Biochemist: The target is a protein-tyrosine-phosphatase from Butyrivibrio: MINILFVCHGNICRSPMGEYLLRDIASRKGWTEADIHIESAATSTEEIGNHVYPPVKKLLEDHGINCSKKRARRIKHDEYWNWDYIIAFDNENVREIARICGPDIGHKVHLLKSYTGDSGEIADPWYTRDFQTCYDETYAGCEELLKVLTR

The starting nanobody is: QVQLQESGGGLVQPGGSLRLSCAASGFTVSDYAMSWVRQAPEKGLEWVSTITEGSGKTYYKDSVKGRFTVSRDNAKNTLYLQMNSLKPEDAAQYYCARLRRRYGYTLEEAFALRGQGTQVTVSS

The predicted pose of the binder on its target:
């Protein structure tokens, strides 16, 4: 079983998008919960307990994906060793993961966009208000990530 | 009382430059994400650029990336937008806005706390 954690600042936009998109893509390719375990978490406490941000929820629902059970949570100090991959969206996420969990000695932390061959970041749609671009970039990253996992 | 006042707009030829200013009062500009948004006649609000609280990471709409630069001067509590290589499609009323941390589906809701705006006109 491969364990994957998506991490962003608030766990209401980018990381839930990654969690639910990768789960949907994997399911359509015949992966089961025995093959892959996917969660998402925040680096901050700001949104703990809140649902997925409504524009993100609507966008996922428009693609047939139900995220209504998801509640924001924060990554725990000792959680690092539970995951095979810790997937971040920008360099601030990477720095905050290191602050919370310590240095990435297992080389588990990766930017999602890096799987597409692009060293860039996926911008926080909280700031840009462009949820569709966030969705498209996250989807592309998740497709490429799953290819890496099938090798 | 929280206030935002934009200035620096005007008439410019294509390829020209303008520097917009946004004077903030009633709050510390670096404690909030601050955005530039614009509205052309008969169009909705369009997001242009954001500078984040604290670290000051910047984001740009693709169509302005490389031409516009958002910055702030914390000592003057002022936000700036340097606009270079201006095009006719950049003509709009420009607003600076303090980005809400809470719920909002639309640009209008997210940028409800904004100034009166400053007009940028680009002669074609």
């Amino acid at each position: 079983m491969i364990n994957i954690l998506f991490v962003c600042h608030g766990n209401i936009c980018r990381s839930p998008m990654g969690e639910y998109l990768l789960r949907d893509i994997a399911s359509r390719k015949g992966w089961t919960e025995a093959d892959i375990h996917i969660e998402s978490a925040a680096t901050s406490t700001e949104e703990i307990g809140n649902h997925v941000y409504p524009p993100v929820k609507k966008l996922l629902e428009d693609h047939g994906i139900n995220c209504s059970k998801k509640r924001a949570r924060r990554i725990k100090h000792d959680e690092y060793w539970n995951w095979d991959y810790i997937i971040a969206f920008d360099n601030e996420n990477v720095r905050e993961i290191a602050r919370i969990c310590g240095p990435d000695i297992g080389h588990k932390v990766h930017l999602l966009k890096s799987y597409t061959g692009d060293s860039g970041e996926i911008a926080d749609p909280w700031y840009t208000r462009d949820f569709q671009t966030c969705y498209d970039e996250t989807y592309a990253g998740c497709e490429e990530l799953l290819k890496v996992l099938t090798r | 009382q929280v206030q935002l006042q934009e200035s620096g707009g005007g008439l410019v030829q294509p390829g020209g430059s303008l520097r917009l200013s946004c004077a903030a009062s009633g709050f510390t500009v670096s404690d909030y994400a601050m955005s530039w948004v614009r509205q052309a006649p008969e169009k909705g609000l369009e997001w242009v650029s954001t500078i984040t609280e604290g670290s000051g990471k910047t984001y740009y709409k693709d169509s302005v990336k490389g031409r516009f630069t958002v910055s702030r001067d914390n000592a003057k509590n002022t936000l700036y937008l340097q606009m270079n290589s201006l095009k006719p499609e950049d003509a709009a009323q420009y607003y600076c806005a303090r980005l809400r941390r809470r719920y909002g589906y639309t640009l209008e809701e997210a940028f409800a706390l904004r100034g009166q705006g400053t007009q940028v006109t680009v002669s074609s």

Structural biologist: All structures and outcomes here are computed rather than measured, with binding changes reflecting how a prediction model scores each interface.

Biochemist: Numbering sequentially along each chain, what does Leu99→Phe in the nanobody's CDR3 do?

Structural biologist: It ranks worse than the start, which remains the incumbent, our best so far. An aromatic ring replaces a branched aliphatic side chain, but neither design is reliably placed on the target, so contacts offer no explanation.

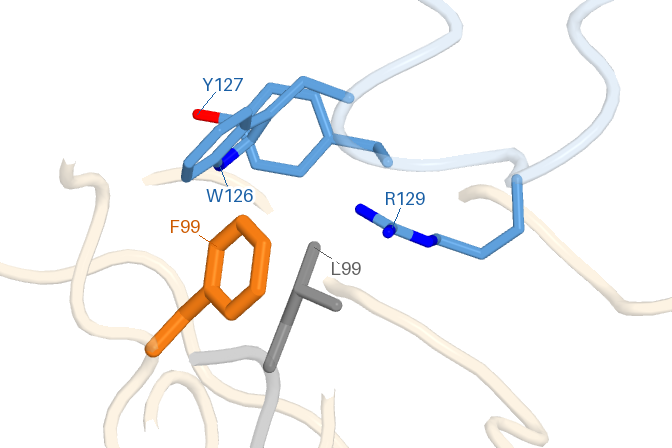
Leu99→Phe, with the old side chain in gray, the new in orange, and target Trp126, Tyr127 and Arg129 in blue. Here and below, any dashes link polar atoms that lie close in one sampled model; some don't hold up in repeat predictions, and the text doesn't count them.

Biochemist: What about Ala33→Leu in CDR1?

Structural biologist: That is expected to hurt, so alanine stays. Leucine adds hydrophobic bulk, though with the docking uncertain before and after, I cannot say what it meets.

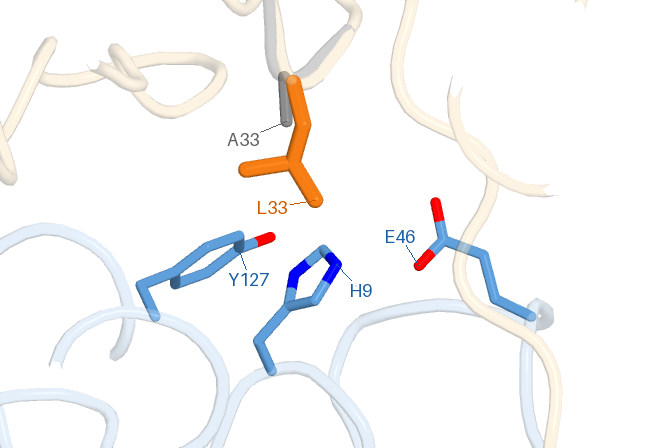
Ala33→Leu with target His9, Glu46 and Tyr127, the old binder laid onto the new pose.

Biochemist: And Leu99→Val/Arg101→Ile/Ala110→Asp, all in CDR3?

Structural biologist: Predicted binding is reduced, and we keep the start. The loop loses a positive charge and gains a negative one, but still finds no convincing position, so the cause is unclear.

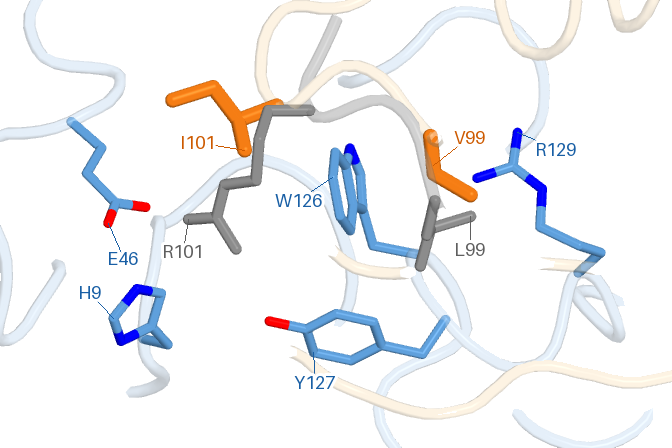
Arg101→Ile and Leu99→Val with target His9, Glu46, Trp126, Tyr127 and Arg129.

Biochemist: How does Glu53→Asp in CDR2 fare?

Structural biologist: It is inferior by the score and is dropped. The charge is the same on a side chain one carbon shorter, and there are no trustworthy contacts to interpret.

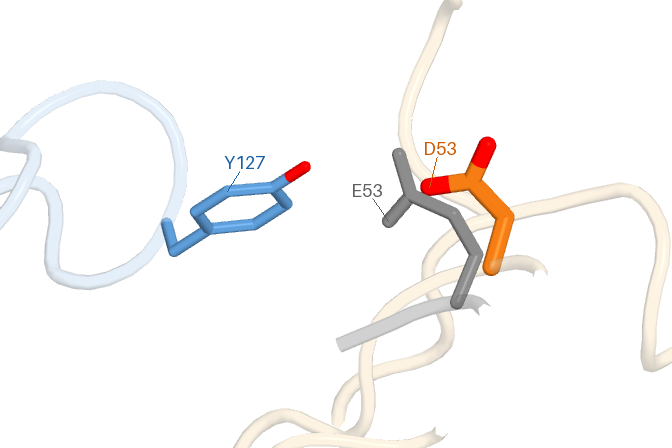
Glu53→Asp with target Tyr127.

Biochemist: What happens with Arg100→Ser/Thr106→Ser/Phe111→Tyr in CDR3?

Structural biologist: Predicted binding is improved, and this becomes the incumbent. The nanobody now has a credible pose, in which its Ser100 grazes target Trp126, its Tyr111 brushes target Arg129, and its Ser106 makes no consistent contact. Removing a bulky cation or adding a hydroxyl may help the loop settle, but such light contacts explain little, and no single mutation can take the credit.

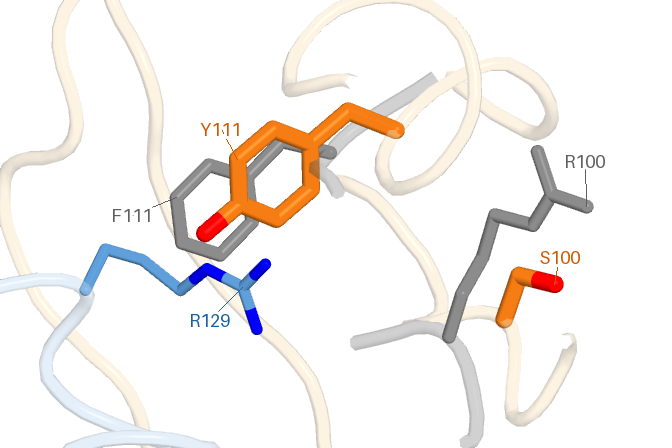
Phe111→Tyr and Arg100→Ser with target Arg129.

Biochemist: From there, what about Tyr59→Trp/Tyr103→Met/Leu107→Tyr, across CDR2 and CDR3?

Structural biologist: It ranks far worse and is discarded. In the incumbent, binder Tyr59 rests against target Ala123, Tyr127 and Thr128, and binder Leu107 against target Arg129. Binder Tyr103 lies along target Asn50, His51, Tyr53 and Pro54, hydrogen-bonding to the backbone of His51 and Val52. The variant cannot be placed reliably. Methionine lacks tyrosine's ring and hydroxyl, which may matter, but so may either enlargement.

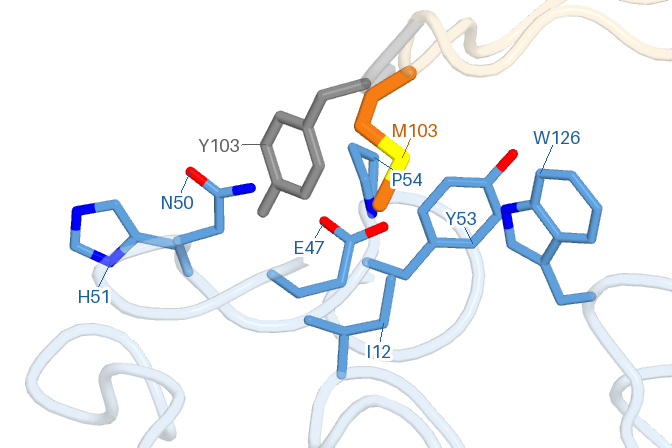
Tyr103→Met laid onto the earlier pose, with target residues including Asn50, His51, Tyr53 and Pro54.

Biochemist: And Ala33→Met/Thr50→Leu/Ala110→Gln, one in each CDR?

Structural biologist: This is predicted to impair binding severely, so the incumbent stands. Binder Ala33 and Thr50 sit against target Tyr127, with Thr50 hydrogen-bonding to its backbone, while binder Ala110 just reaches target Arg129. All three replacements are larger, and leucine has no hydroxyl. Crowding or a lost hydrogen bond could explain why the pose becomes uncertain.

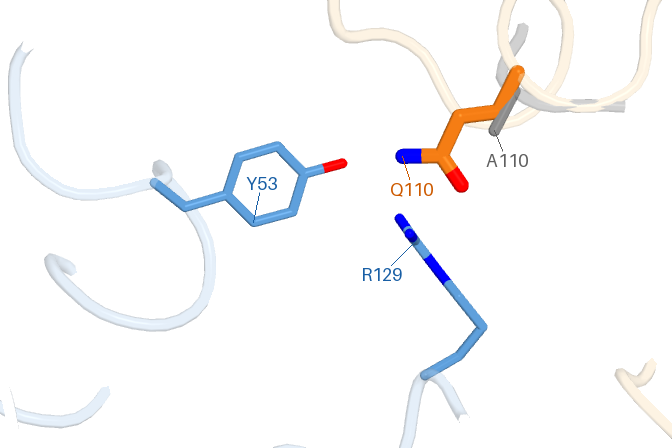
Ala110→Gln laid onto the earlier pose, with target Tyr53 and Arg129.

Biochemist: What does Ala33→Val/Thr52→Ser/Tyr103→Asp do?

Structural biologist: It ranks worse and is not kept. Binder Ala33 and CDR2's Thr52 both touch target Tyr127 beforehand, and afterward the docking is unresolved. A short, charged aspartate seems a poor substitute for binder Tyr103's ring against target Tyr53 and Pro54, although its effect is not isolated.

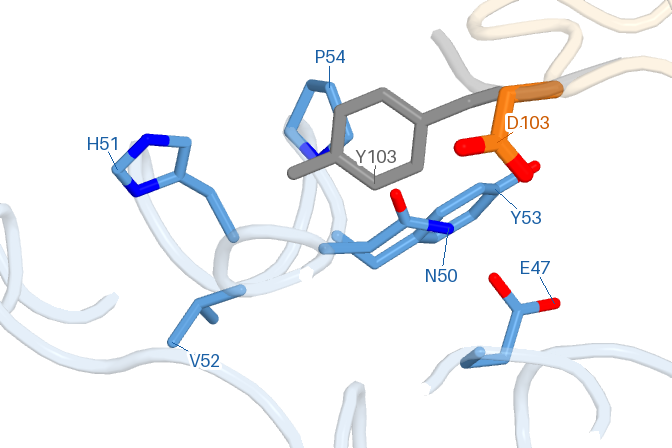
Tyr103→Asp laid onto the earlier pose, with target residues including His51, Val52, Tyr53 and Pro54.

Biochemist: How about Glu53→Asp/Ser100→Arg/Tyr111→Phe?

Structural biologist: Predicted binding is greatly reduced, and the incumbent stays. Binder Glu53 hydrogen-bonds to target Tyr127, despite lying near the like charge of target Glu46. Aspartate keeps that charge with less reach. The other mutations restore starting residues where the binder lightly touches target Trp126 and Arg129. The defined pose disappears, which fits a role for binder Ser100 or Tyr111, but Glu53→Asp also ranks worse alone.

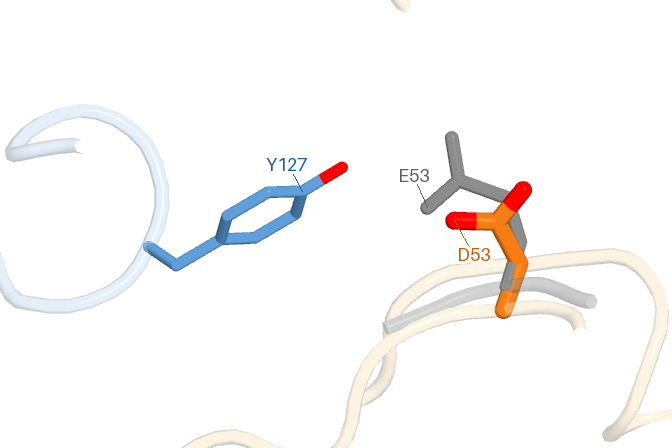
Glu53→Asp with target Tyr127.

Biochemist: What about Tyr59→Pro in CDR2?

Structural biologist: It ranks far better and becomes the incumbent. Proline gives up tyrosine's contacts with target Ala123, Tyr127 and Thr128 and makes no lasting ones itself, but the pose shifts. Binder Leu99 now meets target Tyr127, and binder Tyr105 settles against target Tyr53 and Pro54. In exchange, binder Trp47 leaves target Arg129, and binder Thr50 and Glu53 lose their hydrogen bonds to target Tyr127. I infer that the smaller, backbone-restricting proline favors an orientation in which CDR3 fits better.

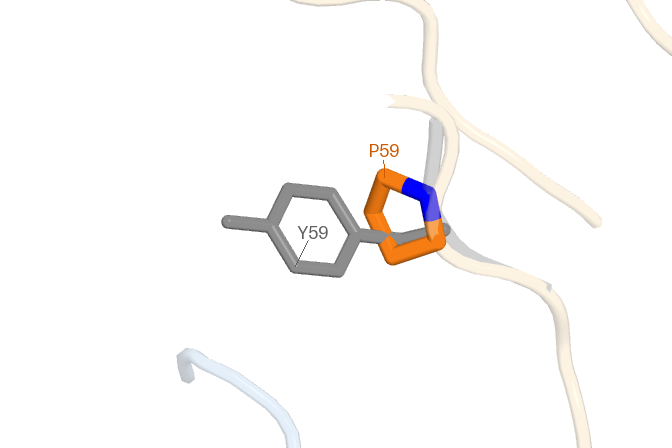
Tyr59→Pro, the old binder laid onto the new pose, with no target residue close enough to draw.

Biochemist: On that background, what does Tyr105→Trp/Leu107→Gln/Tyr111→Trp do in CDR3?

Structural biologist: It is expected to hurt badly, so we leave it. Binder Tyr105 covers target Tyr53, Pro54 and Pro55, and its backbone hydrogen-bonds to target Arg129. Binder Leu107 and Tyr111 lie against that arginine, and Tyr111 also hydrogen-bonds to target Tyr127's backbone. The variant has no dependable placement, perhaps because the tryptophans are too bulky or glutamine too polar.

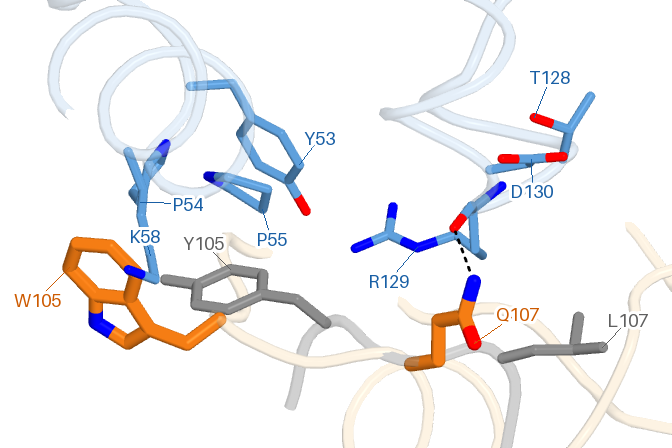
Tyr105→Trp and Leu107→Gln with target residues including Tyr53, Pro54, Pro55 and Arg129.

Biochemist: And Gly104→Pro/Tyr105→Asp/Leu107→Phe?

Structural biologist: That design is far inferior by the score and is set aside. Binder Gly104 skims target Arg129 in the incumbent, beside the contacts just described, and no clear pose survives the mutations. Proline may restrict a turn that glycine allows, while aspartate removes an aromatic face suited to the target's proline rings.

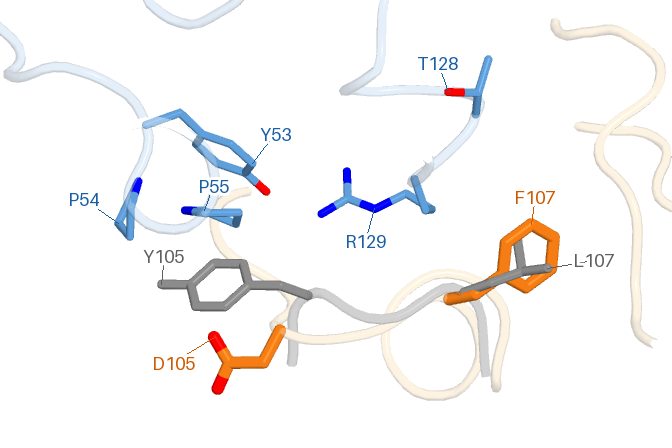
Tyr105→Asp and Leu107→Phe with target Tyr53, Pro54, Pro55, Thr128 and Arg129.

Biochemist: What does Ser30→Gly in CDR1 do?

Structural biologist: Predicted binding is essentially unchanged, and the incumbent keeps its serine. Neither residue holds a contact with the target, which fits the neutral result.

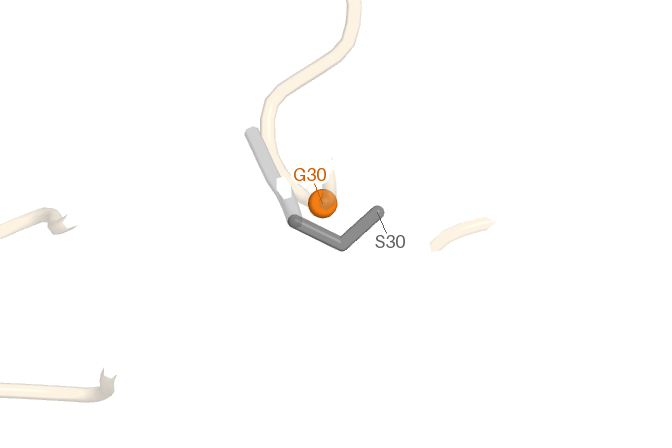
Ser30→Gly, with no target residue near enough to draw.

Biochemist: How does Thr50→Ala/Arg101→Lys/Ser106→Asp compare?

Structural biologist: It ranks far worse and is not carried forward. Yet binder position 50 still meets target Tyr127, 101 still lies against target Trp126, and 106 still grazes target Arg129. The contacts do not explain the loss. Notice that putting an aspartate near an arginine does not guarantee a salt bridge.

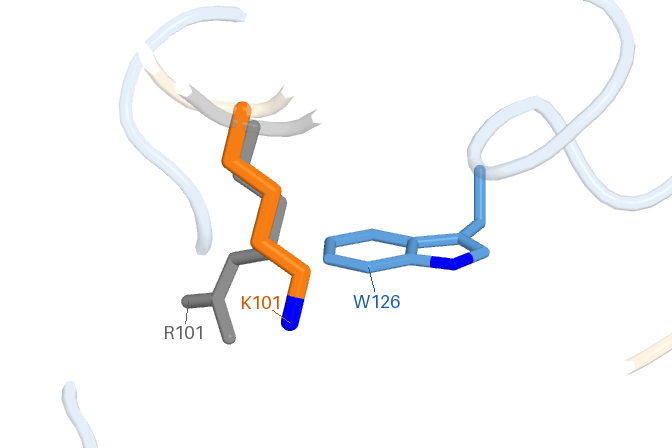
Arg101→Lys with target Trp126.

Biochemist: What about Leu99→Gly/Tyr105→Gln/Leu107→Tyr?

Structural biologist: Predicted binding is sharply reduced, leaving the incumbent in place. Binder Leu99 nestles against target Trp126 and Tyr127, and glycine has no side chain to offer them. Glutamine removes the ring facing target Tyr53, Pro54 and Pro55, and tyrosine adds bulk beside target Arg129. The docking becomes doubtful, plausibly because two hydrophobic contacts suffer at once.

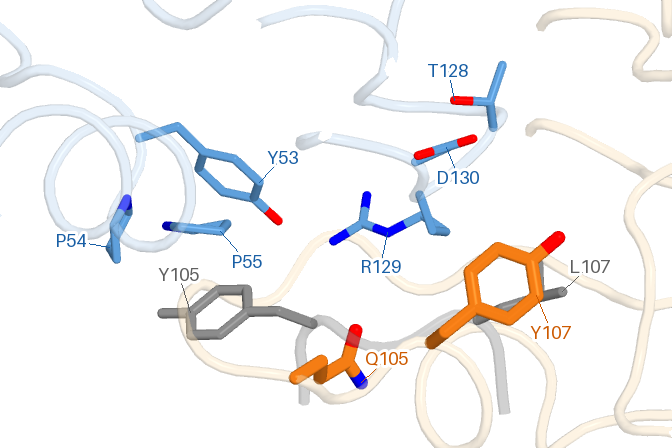
Tyr105→Gln and Leu107→Tyr laid onto the earlier pose, with target residues including Tyr53, Pro54, Pro55 and Arg129.

Biochemist: And Thr52→Ser/Leu107→Ile/Ala112→Ser?

Structural biologist: It is superior by the score and becomes the incumbent. Binder Ser52 touches target Tyr127 more lightly than threonine does, and binder Ile107 preserves leucine's contact with target Arg129. CDR3 position 112 has no persistent contact either way. Isoleucine's different branching might suit the arginine's aliphatic stretch, but no new contact explains the gain, and the credit belongs to the set.

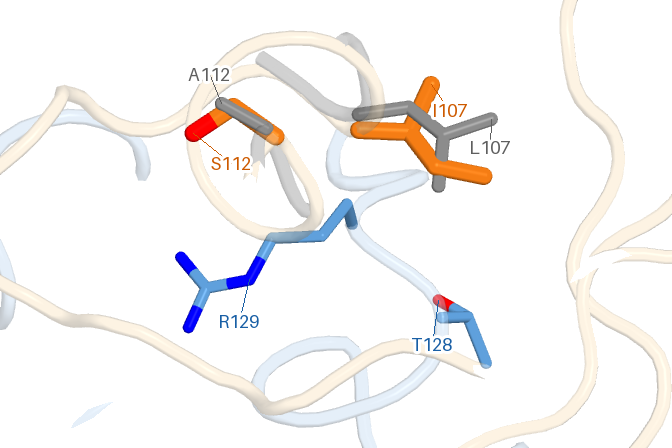
Leu107→Ile and Ala112→Ser with target Thr128 and Arg129.

Biochemist: What happens with Leu99→Gln/Arg101→Ile/Tyr105→Val?

Structural biologist: This is predicted to impair binding greatly, so it is dropped. Binder Leu99 and Arg101 both lean on target Trp126, and Leu99 on Tyr127 too. The variant loses its well-defined pose. Glutamine may be too polar for those rings, isoleucine too short to replace arginine, or valine too small to span target Tyr53, Pro54 and Pro55.

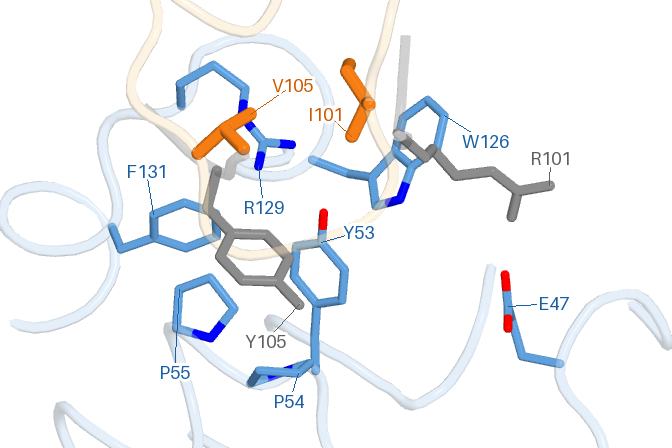
Tyr105→Val and Arg101→Ile with target residues including Tyr53, Pro54, Pro55 and Trp126.

Biochemist: How about Tyr105→Phe/Ser106→Tyr/Tyr111→Phe?

Structural biologist: It ranks far worse, and the incumbent holds. Both phenylalanines keep a ring but lack the hydroxyl, which at binder position 111 could cost the hydrogen bond to target Tyr127's backbone. Meanwhile, a large ring replaces the serine that brushes target Arg129. With the new placement uncertain, I cannot separate these possibilities.

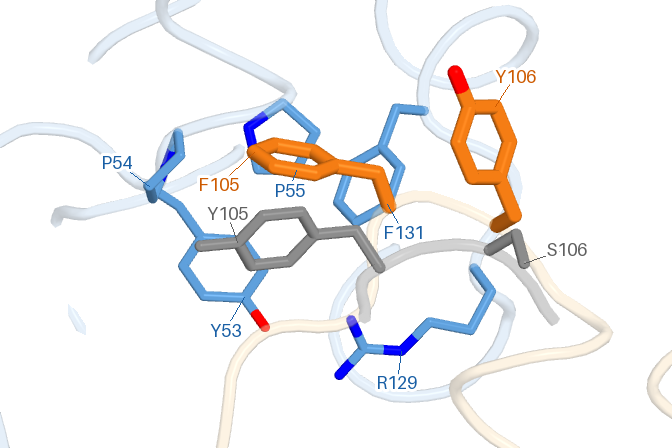
Tyr105→Phe and Ser106→Tyr laid onto the earlier pose, with target Tyr53, Pro54, Pro55, Arg129 and Phe131.

Biochemist: Which design is best overall?

Structural biologist: The one carrying Thr52→Ser/Tyr59→Pro/Arg100→Ser/Thr106→Ser/Leu107→Ile/Phe111→Tyr/Ala112→Ser. It ranks far better than the start, with moderate confidence in its predicted interface.

Its sequence is: QVQLQESGGGLVQPGGSLRLSCAASGFTVSDYAMSWVRQAPEKGLEWVSTISEGSGKTPYKDSVKGRFTVSRDNAKNTLYLQMNSLKPEDAAQYYCARLSRRYGYSIEEAYSLRGQGTQVTVSS

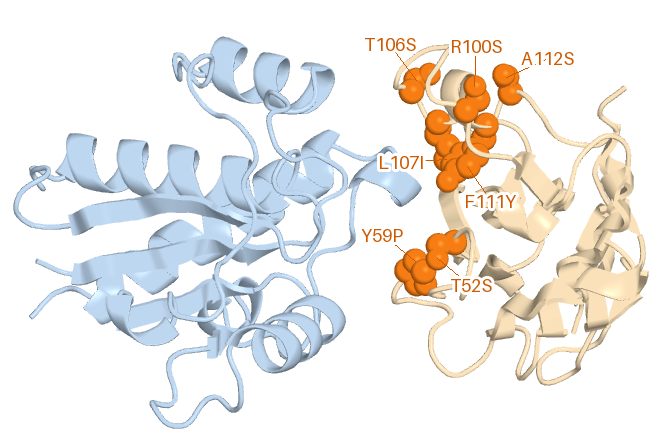
The final complex, with the target in pale blue, the binder in pale orange, and side chains that differ from the start as orange spheres.

Biochemist: So what does this target want from a binder?

Structural biologist: The predictions favor close packing around target Trp126, Tyr127 and Arg129. Tyr127 takes the binder's small Ala33 and Thr50, hydrophobic Leu99 and framework Trp47, while Trp126 takes Leu99 and the long Arg101. Arg129 is met by the binder's aliphatic Ile107, small Ala110 and aromatic Tyr111, which also hydrogen-bonds to the target backbone. A second patch, target Tyr53, Pro54 and Pro55, takes the ring of binder Tyr105.

Elsewhere, binder Lys57 touches target Glu92, and framework Asp62 and Lys65 form modelled salt bridges with target Lys113 and Glu121, respectively, though no mutation tests them.

The clearest single preference is proline at binder position 59, apparently acting through the pose. The predictions disfavor designs that enlarge Ala33, replace Leu99 or Tyr105, put aromatic or polar residues at 107, or give up Tyr111. Most of that evidence comes from combined mutations, so it is firmer for those combinations than for any one position.